A tryptophan on one of the target's helices sits at the heart of the surface we are looking at, with a phenylalanine and an aspartate close by. The target is an HPt domain-containing protein from unclassified Desulfobacteraceae, possibly just one domain of it, and our binder is a nanobody.

Here is the target: MNLRKLSKNLGLEEEEYLELFELFVESSMEDLNKLWFAIDIASTEKVARIAHSLKGASLNLGLNEFEEIAKAIAKTARNGQLEKTAQLAKTLQEKLDNAVGC

Here is the starting nanobody: QVQLVESGGGLVQAGGSLRLSCAASGITFSEYPMAWYRQDPGKQRALVARIFTNGLTVYDDSVKGRFTISRDNAKNTVHLQMNSLKPEDTAVYYCNAMDYPYEGNYWGQGTQVTVSS

The predicted pose of the binder on its target:
């Protein structure tokens, strides 16, 4: 993550951006739990709503990698590819876990 | 109360196999997605495999084709068959039961897997 570039693009100090990023990670962890549930009940509608929220939050913070994962989650769910959707959810979890460690 | 008890860990040579088992009590087992996580020293737990109530499974890329998660709802057990083990598979493995959506997660105490070269 390029904190200096990301914060500058939003007109924020690095500390301010980092606070928003930490909130994004926390909120995204909550959404990930709901996503696992939506996958378990095979609800493509719930998957799409959760993915849309994640995409929007990612875009607002300039987090391209998270935005791309969210788009892929929605697309695979719409195509009925829930095994791929679950694999993408695991990828999202890994990236969120790594962000907590940083 | 909910208890998850892991077994089947141990020391094995690279290329070998282990079968981890987790016995669950205090829950309606068939209603819980079950998973195996691993933890390396100084790191957070990482998902290795999950099996959903609908039978869907997901695996970490590093274990695909080598590990198989399964569940036996009649015996309230979840298993991880670990084949073609590598030294990098060395970790403490934890059984997990996911409680939807906000009740948290249940964890076992962990079982050590050590793969020697």
């Amino acid at each position: 993550m390029n904190l200096r570039k990301l914060s500058k693009n939003l007109g924020l100090e690095e500390e301010e951006y980092l606070e928003l990023f930490e909130l994004f990670v926390e909120s995204s962890m909550e959404d990930l739990n709901k996503l696992w549930f939506a996958i378990d009940i095979a609800s493509t509608e719930k998957v799409a709503r959760i993915a849309h929220s994640l995409k929007g939050a990612s875009l607002n913070l300039g987090l391209n990698e998270f935005e791309e994962i969210a788009k892929a989650i929605a697309k695979t769910a719409r195509n009925g590819q829930l095994e791929k959707t679950a694999q993408l959810a695991k990828t999202l979890q890994e990236k969120l876990d790594n962000a907590v460690g940083c | 109360q909910v208890q998850l008890v892991e077994s089947g860990g141990g020391l094995v040579q690279a290329g070998g196999s282990l079968r981890l088992s987790c016995a669950a009590s205090g829950i309606t087992f068939s209603e819980y997605p079950m998973a195996w996580y691993r933890q390396d020293p100084g790191k957070q737990r990482a998902l290795v495999a999950r099996i959903f109530t609908n039978g869907l499974t997901v695996y970490d890329d590093s274990v695909k084709g080598r590990f198989t998660i399964s569940r036996d709802n009649a015996k309230n057990t979840v298993h991880l068959q670990m084949n073609s083990l590598k030294p990098e598979d060395t970790a403490v493995y934890y059984c997990n039961a996911m409680d939807y959506p906000y009740e948290g997660n249940y964890w076992g105490q962990g079982t050590q897997v050590t793969v020697s070269s």

Nobody has measured binding here; every structure and outcome comes from a predictive model. Numbering runs sequentially along each chain, without an antibody scheme.

At the start, that tryptophan, target W36, touches binder L47 in the framework, R50, F52 and V58 in CDR2, and M98 in CDR3. Target D40 hydrogen-bonds with binder T53, N54 and Y100, while target K90 forms a salt bridge with binder D60.

## Round 1: Y100P

We begin in CDR3 with Y100P, which is predicted to bind more weakly. The tyrosine lies against target F37 and D40 and hydrogen-bonds to the latter. With proline, the model cannot place the binder reliably, perhaps because proline restricts the loop's shape. We keep the starting design.

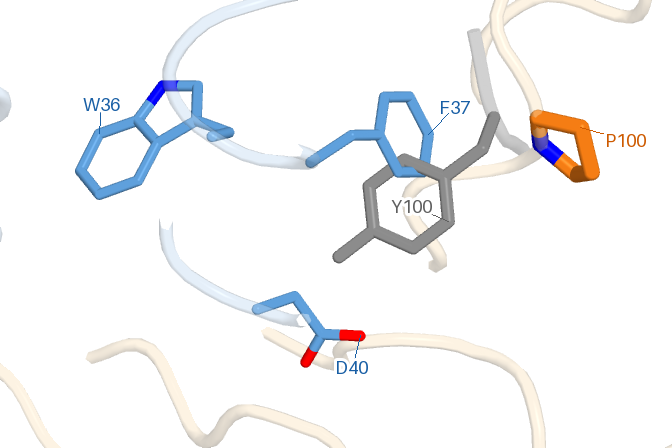
Binder Y100P is shown near target W36, F37 and D40, with the old side chain gray, the new one orange and target residues blue. Each close-up shows one of several predicted models, with close polar atoms joined by dashes; some don't hold up in repeat predictions, and the text doesn't count them.

## Round 2: P33M

With P33M in CDR1, the nanobody is expected to be a much stronger binder. Proline only grazes target D40, whereas methionine rests against both W36 and D40. Its nonpolar reach seems to outweigh the accompanying loss of hydrogen bonds from binder N54 and Y100 to target D40. This becomes the best design so far.

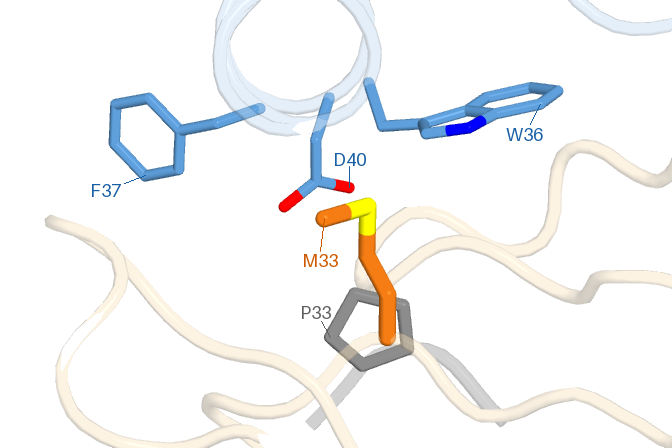
Binder P33M appears beside target W36, F37 and D40.

## Round 3: F52R

Next comes F52R in CDR2, far inferior by the score. Phenylalanine nestles among target W36, I39, D40 and A86; arginine leaves the complex uncertain. This largely nonpolar patch probably makes a charge costly to bury, and we keep F52.

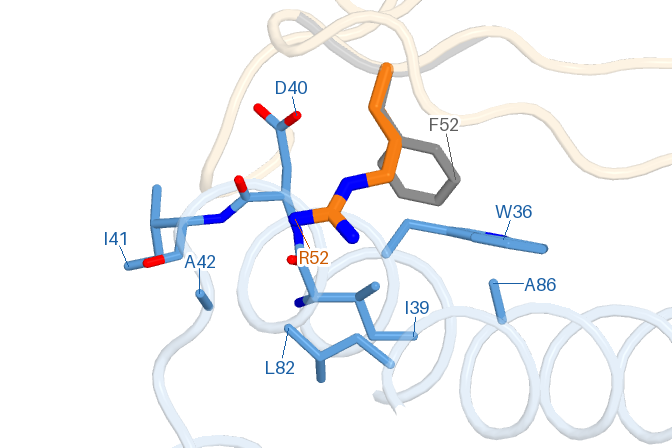
Binder F52R, overlaid on the earlier design's pose, is shown with target W36, I39, D40, L82 and A86.

## Round 4: M33R

Back in CDR1, M33R makes binding much less likely, by the model. Methionine's contacts with target W36 and D40 give way to no dependable arrangement. You might expect arginine to pair with that aspartate, but nonpolar contact with the tryptophan apparently matters more. Methionine stays.

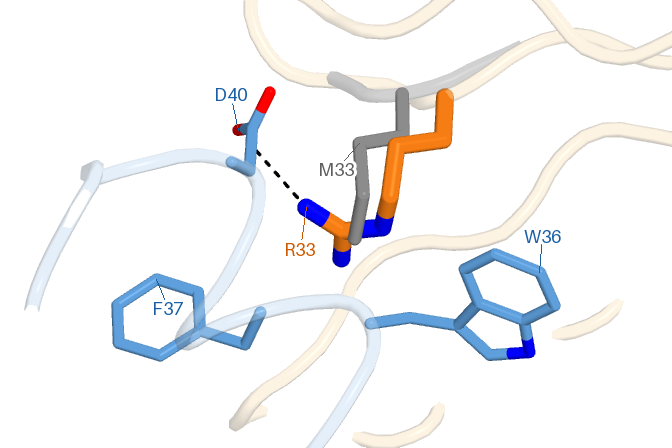
Target W36, F37 and D40 are drawn around binder M33R.

## Round 5: V58I and Y59Q

Two CDR2 replacements, V58I and Y59Q, leave predicted binding about the same. Valine touches target W36, A86, Q87 and K90; isoleucine retains W36 and A86. Binder position 59 skims target Q87 and K90 either way, and binder Y37 gains a hydrogen bond to target Q93. Gains and losses may cancel, and neither replacement is kept.

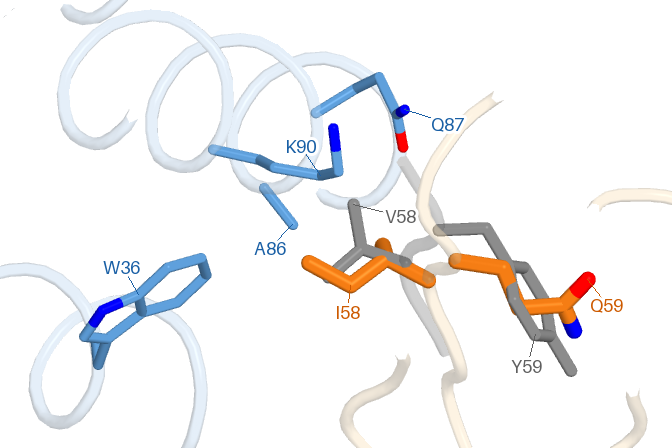
Binder V58I and Y59Q are shown with target W36, A86, Q87 and K90.

## Round 6: V58D

V58D is predicted to bind far more weakly. Valine fits against target W36, A86, Q87 and K90, but with aspartate the model finds no convincing fit. Even with a lysine nearby, stripping water from a carboxylate here probably costs too much. We keep valine.

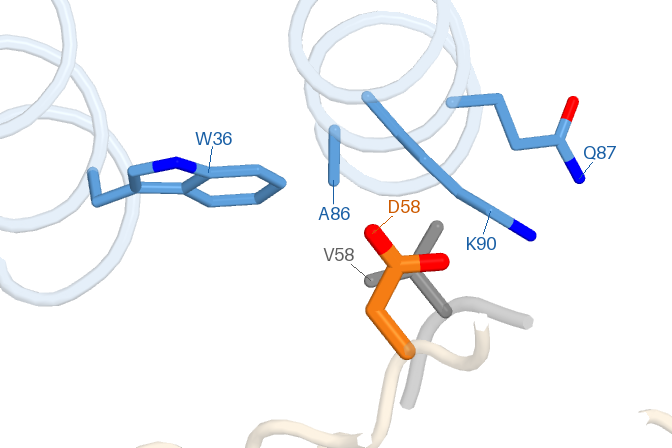
Binder V58D appears among target W36, A86, Q87 and K90.

## Round 7: V58S

At the same position, V58S is expected to be a much weaker binder. Valine's packing around target W36 and A86 again gives way to an uncertain complex. Serine is uncharged, so the shared problem seems to be losing branched, nonpolar bulk. V58 stays.

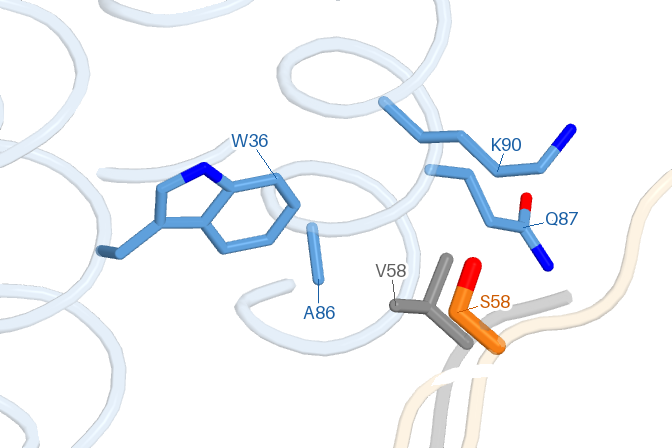
Target W36, A86, Q87 and K90 are drawn with binder V58S.

## Round 8: L56F and Y59R

Pairing L56F with Y59R in CDR2 gives a design far inferior by the score. Before and after, binder position 56 rests on target E83 and position 59 brushes target Q87 and K90. The contacts don't explain the drop, and we can't assign it to either replacement. Both are discarded.

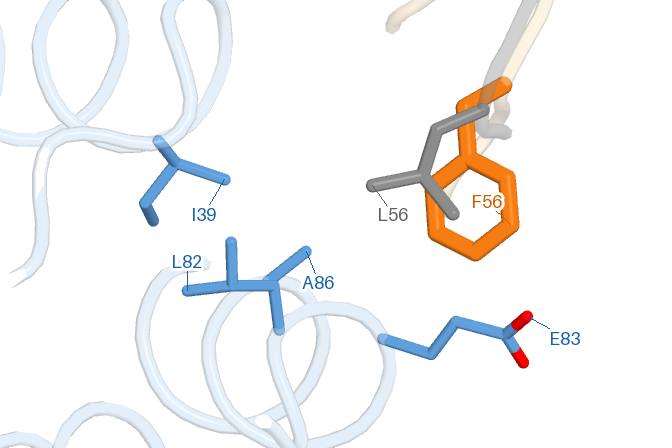
Binder L56F is shown near target I39, L82, E83 and A86.

## Round 9: F52Y and T53E

With F52Y and T53E, also in CDR2, the nanobody is far less likely to bind, by the model. Binder F52 occupies the patch beside target W36, and T53 hydrogen-bonds to target D40; the variant cannot be positioned with confidence. A buried hydroxyl, a glutamate repelled by D40, or both could be responsible. We keep neither.

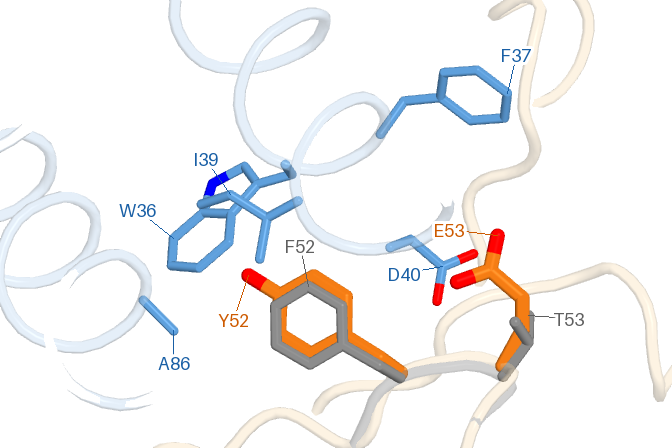
Binder F52Y and T53E, overlaid on the earlier design's pose, appear with target W36, F37, I39, D40 and A86.

## Round 10: L56M

The CDR2 variant L56M is predicted to bind more tightly. Leucine at this stage contacts target E83, while methionine reaches L82 as well. A flexible, unbranched chain may settle more easily against that nonpolar neighbour. L56M joins P33M in the best design so far.

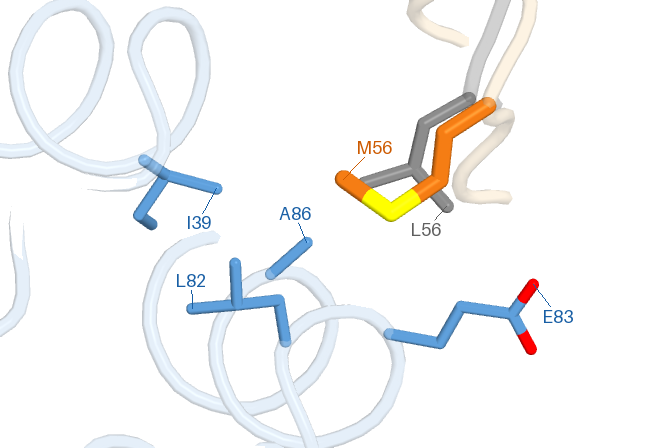
Target I39, L82, E83 and A86 are drawn beside binder L56M.

## Round 11: D99Y

In CDR3, D99Y comes out roughly level by the score. Aspartate and tyrosine alike only graze target F37, which may be why such different chemistry matters so little. We stay with aspartate.

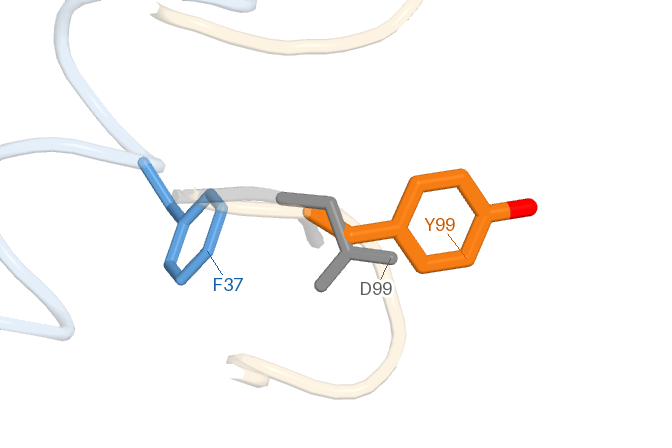
Binder D99Y is shown with target F37.

## Round 12: T53V

After T53V in CDR2, we have what is expected to be a much weaker binder. Valine preserves the packing and backbone hydrogen bond to target D40, but lacks the hydroxyl for threonine's side-chain bond. The two are nearly the same shape, so that hydroxyl looks important, and new hydrogen bonds from binder N54 to target D40 apparently don't compensate. T53 stays.

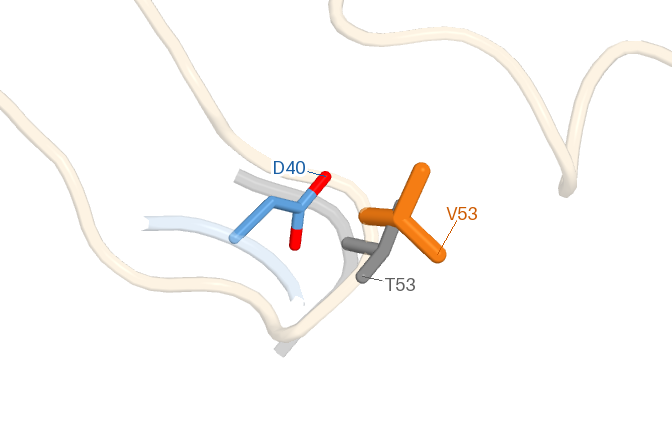
Binder T53V appears next to target D40.

## Round 13: F52I

F52I is predicted to bind much more weakly. Without the ring that lies against target W36, I39, D40 and A86, the binder's placement becomes unreliable. Isoleucine is hydrophobic too, so phenylalanine's size and flat shape probably count, and we retain it.

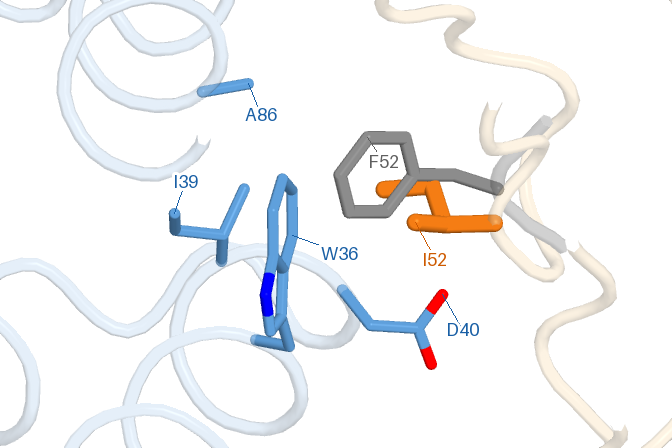
Target W36, I39, D40 and A86 are shown around binder F52I.

## Round 14: Y102D

Y102D in CDR3 leaves the design about as likely to bind, by the model. Tyrosine leans on target K34 and F37, whereas aspartate makes no lasting contact; meanwhile binder M98 gains contact with target W36. The ring seems dispensable, or its loss is offset. We don't carry this forward.

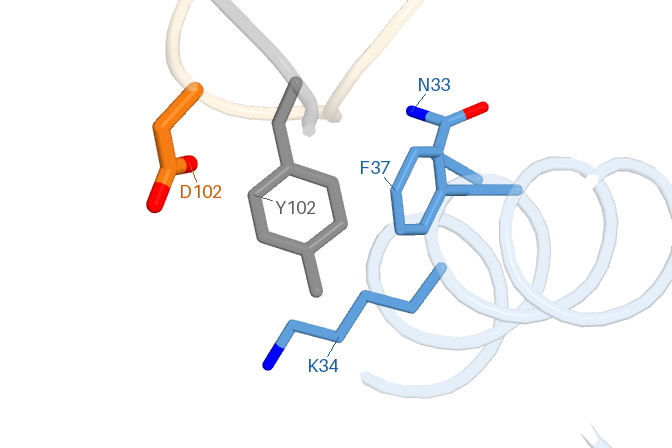
Binder Y102D is drawn with target N33, K34 and F37.

## Round 15: Y100D and Y102S

Together, Y100D and Y102S in CDR3 are superior by the score. Binder Y100 by now hardly reaches target F37, but aspartate sits against it, while serine gives up Y102's contacts with target K34 and F37. Binder M98 and P101 gain contacts with target W36 and F37 respectively, though binder M56 loses target L82. The loop may seat better overall, but neither replacement can take sole credit. Both enter the best design so far.

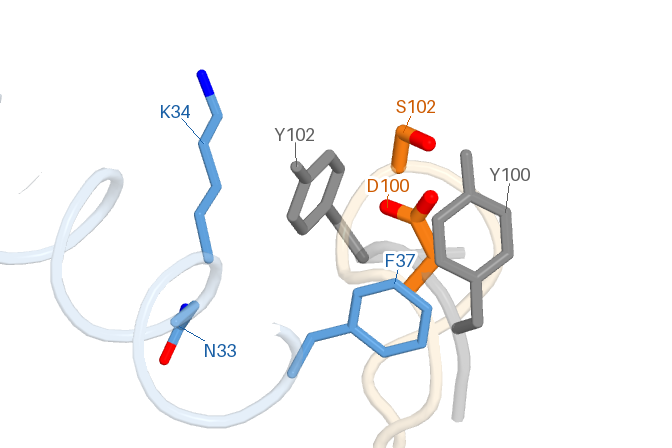
Binder Y100D and Y102S appear with target N33, K34 and F37.

## Round 16: M33L and M98E

Combining M33L in CDR1 with M98E in CDR3 is predicted to weaken binding. Leucine keeps methionine's contacts with target W36, F37 and D40. Binder M98 presses on target N33 and W36, whereas glutamate only skims them and F37. Elsewhere, binder M56 regains target L82 and binder Q44 loses target V100. Poorer cover for the tryptophan is a plausible cause, though the replacements aren't tested separately. Both are dropped.

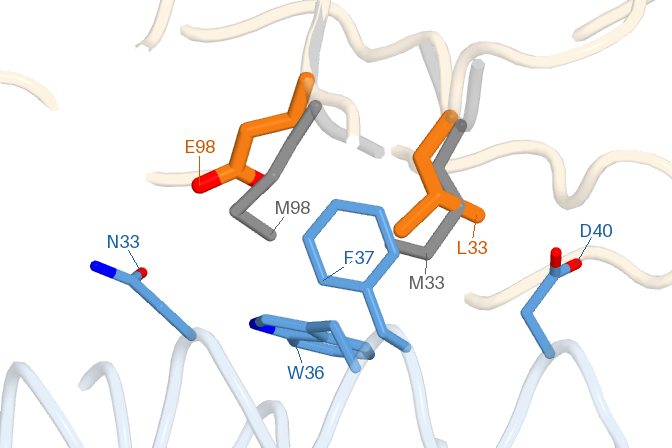
Binder M33L and M98E are shown with target N33, W36, F37 and D40.

## What this target wants

The best design overall carries P33M, L56M, Y100D and Y102S. Its interface is modelled with confidence, and it is expected to be a much stronger binder than the start.

Here is its sequence: QVQLVESGGGLVQAGGSLRLSCAASGITFSEYMMAWYRQDPGKQRALVARIFTNGMTVYDDSVKGRFTISRDNAKNTVHLQMNSLKPEDTAVYYCNAMDDPSEGNYWGQGTQVTVSS

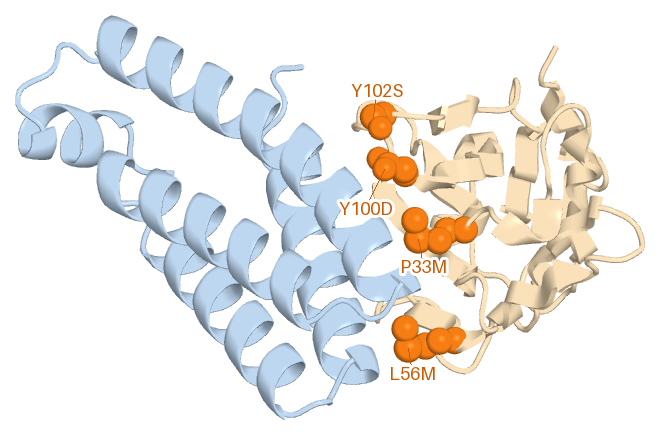
The whole final complex shows the target in pale blue and the binder in pale orange, with side chains that differ from the start as orange spheres.

The predictions favor surrounding target W36 with nonpolar binder side chains: methionine at 33, phenylalanine at 52 and a branched residue such as valine at 58, supported by L47 and M98. For target D40 they favor the hydroxyl of binder T53, and beside target E83, methionine at binder position 56. The salt bridge from binder D60 to target K90 persists, though no round tests it.

CDR3 looks more forgiving at positions 99 and 102, and the model prefers aspartate at 100 with serine at 102, with the loop resting against target F37. It disfavors proline at binder position 100 and, more sharply, arginine at 33, arginine or isoleucine at 52, valine at 53, and small polar or acidic side chains at 58.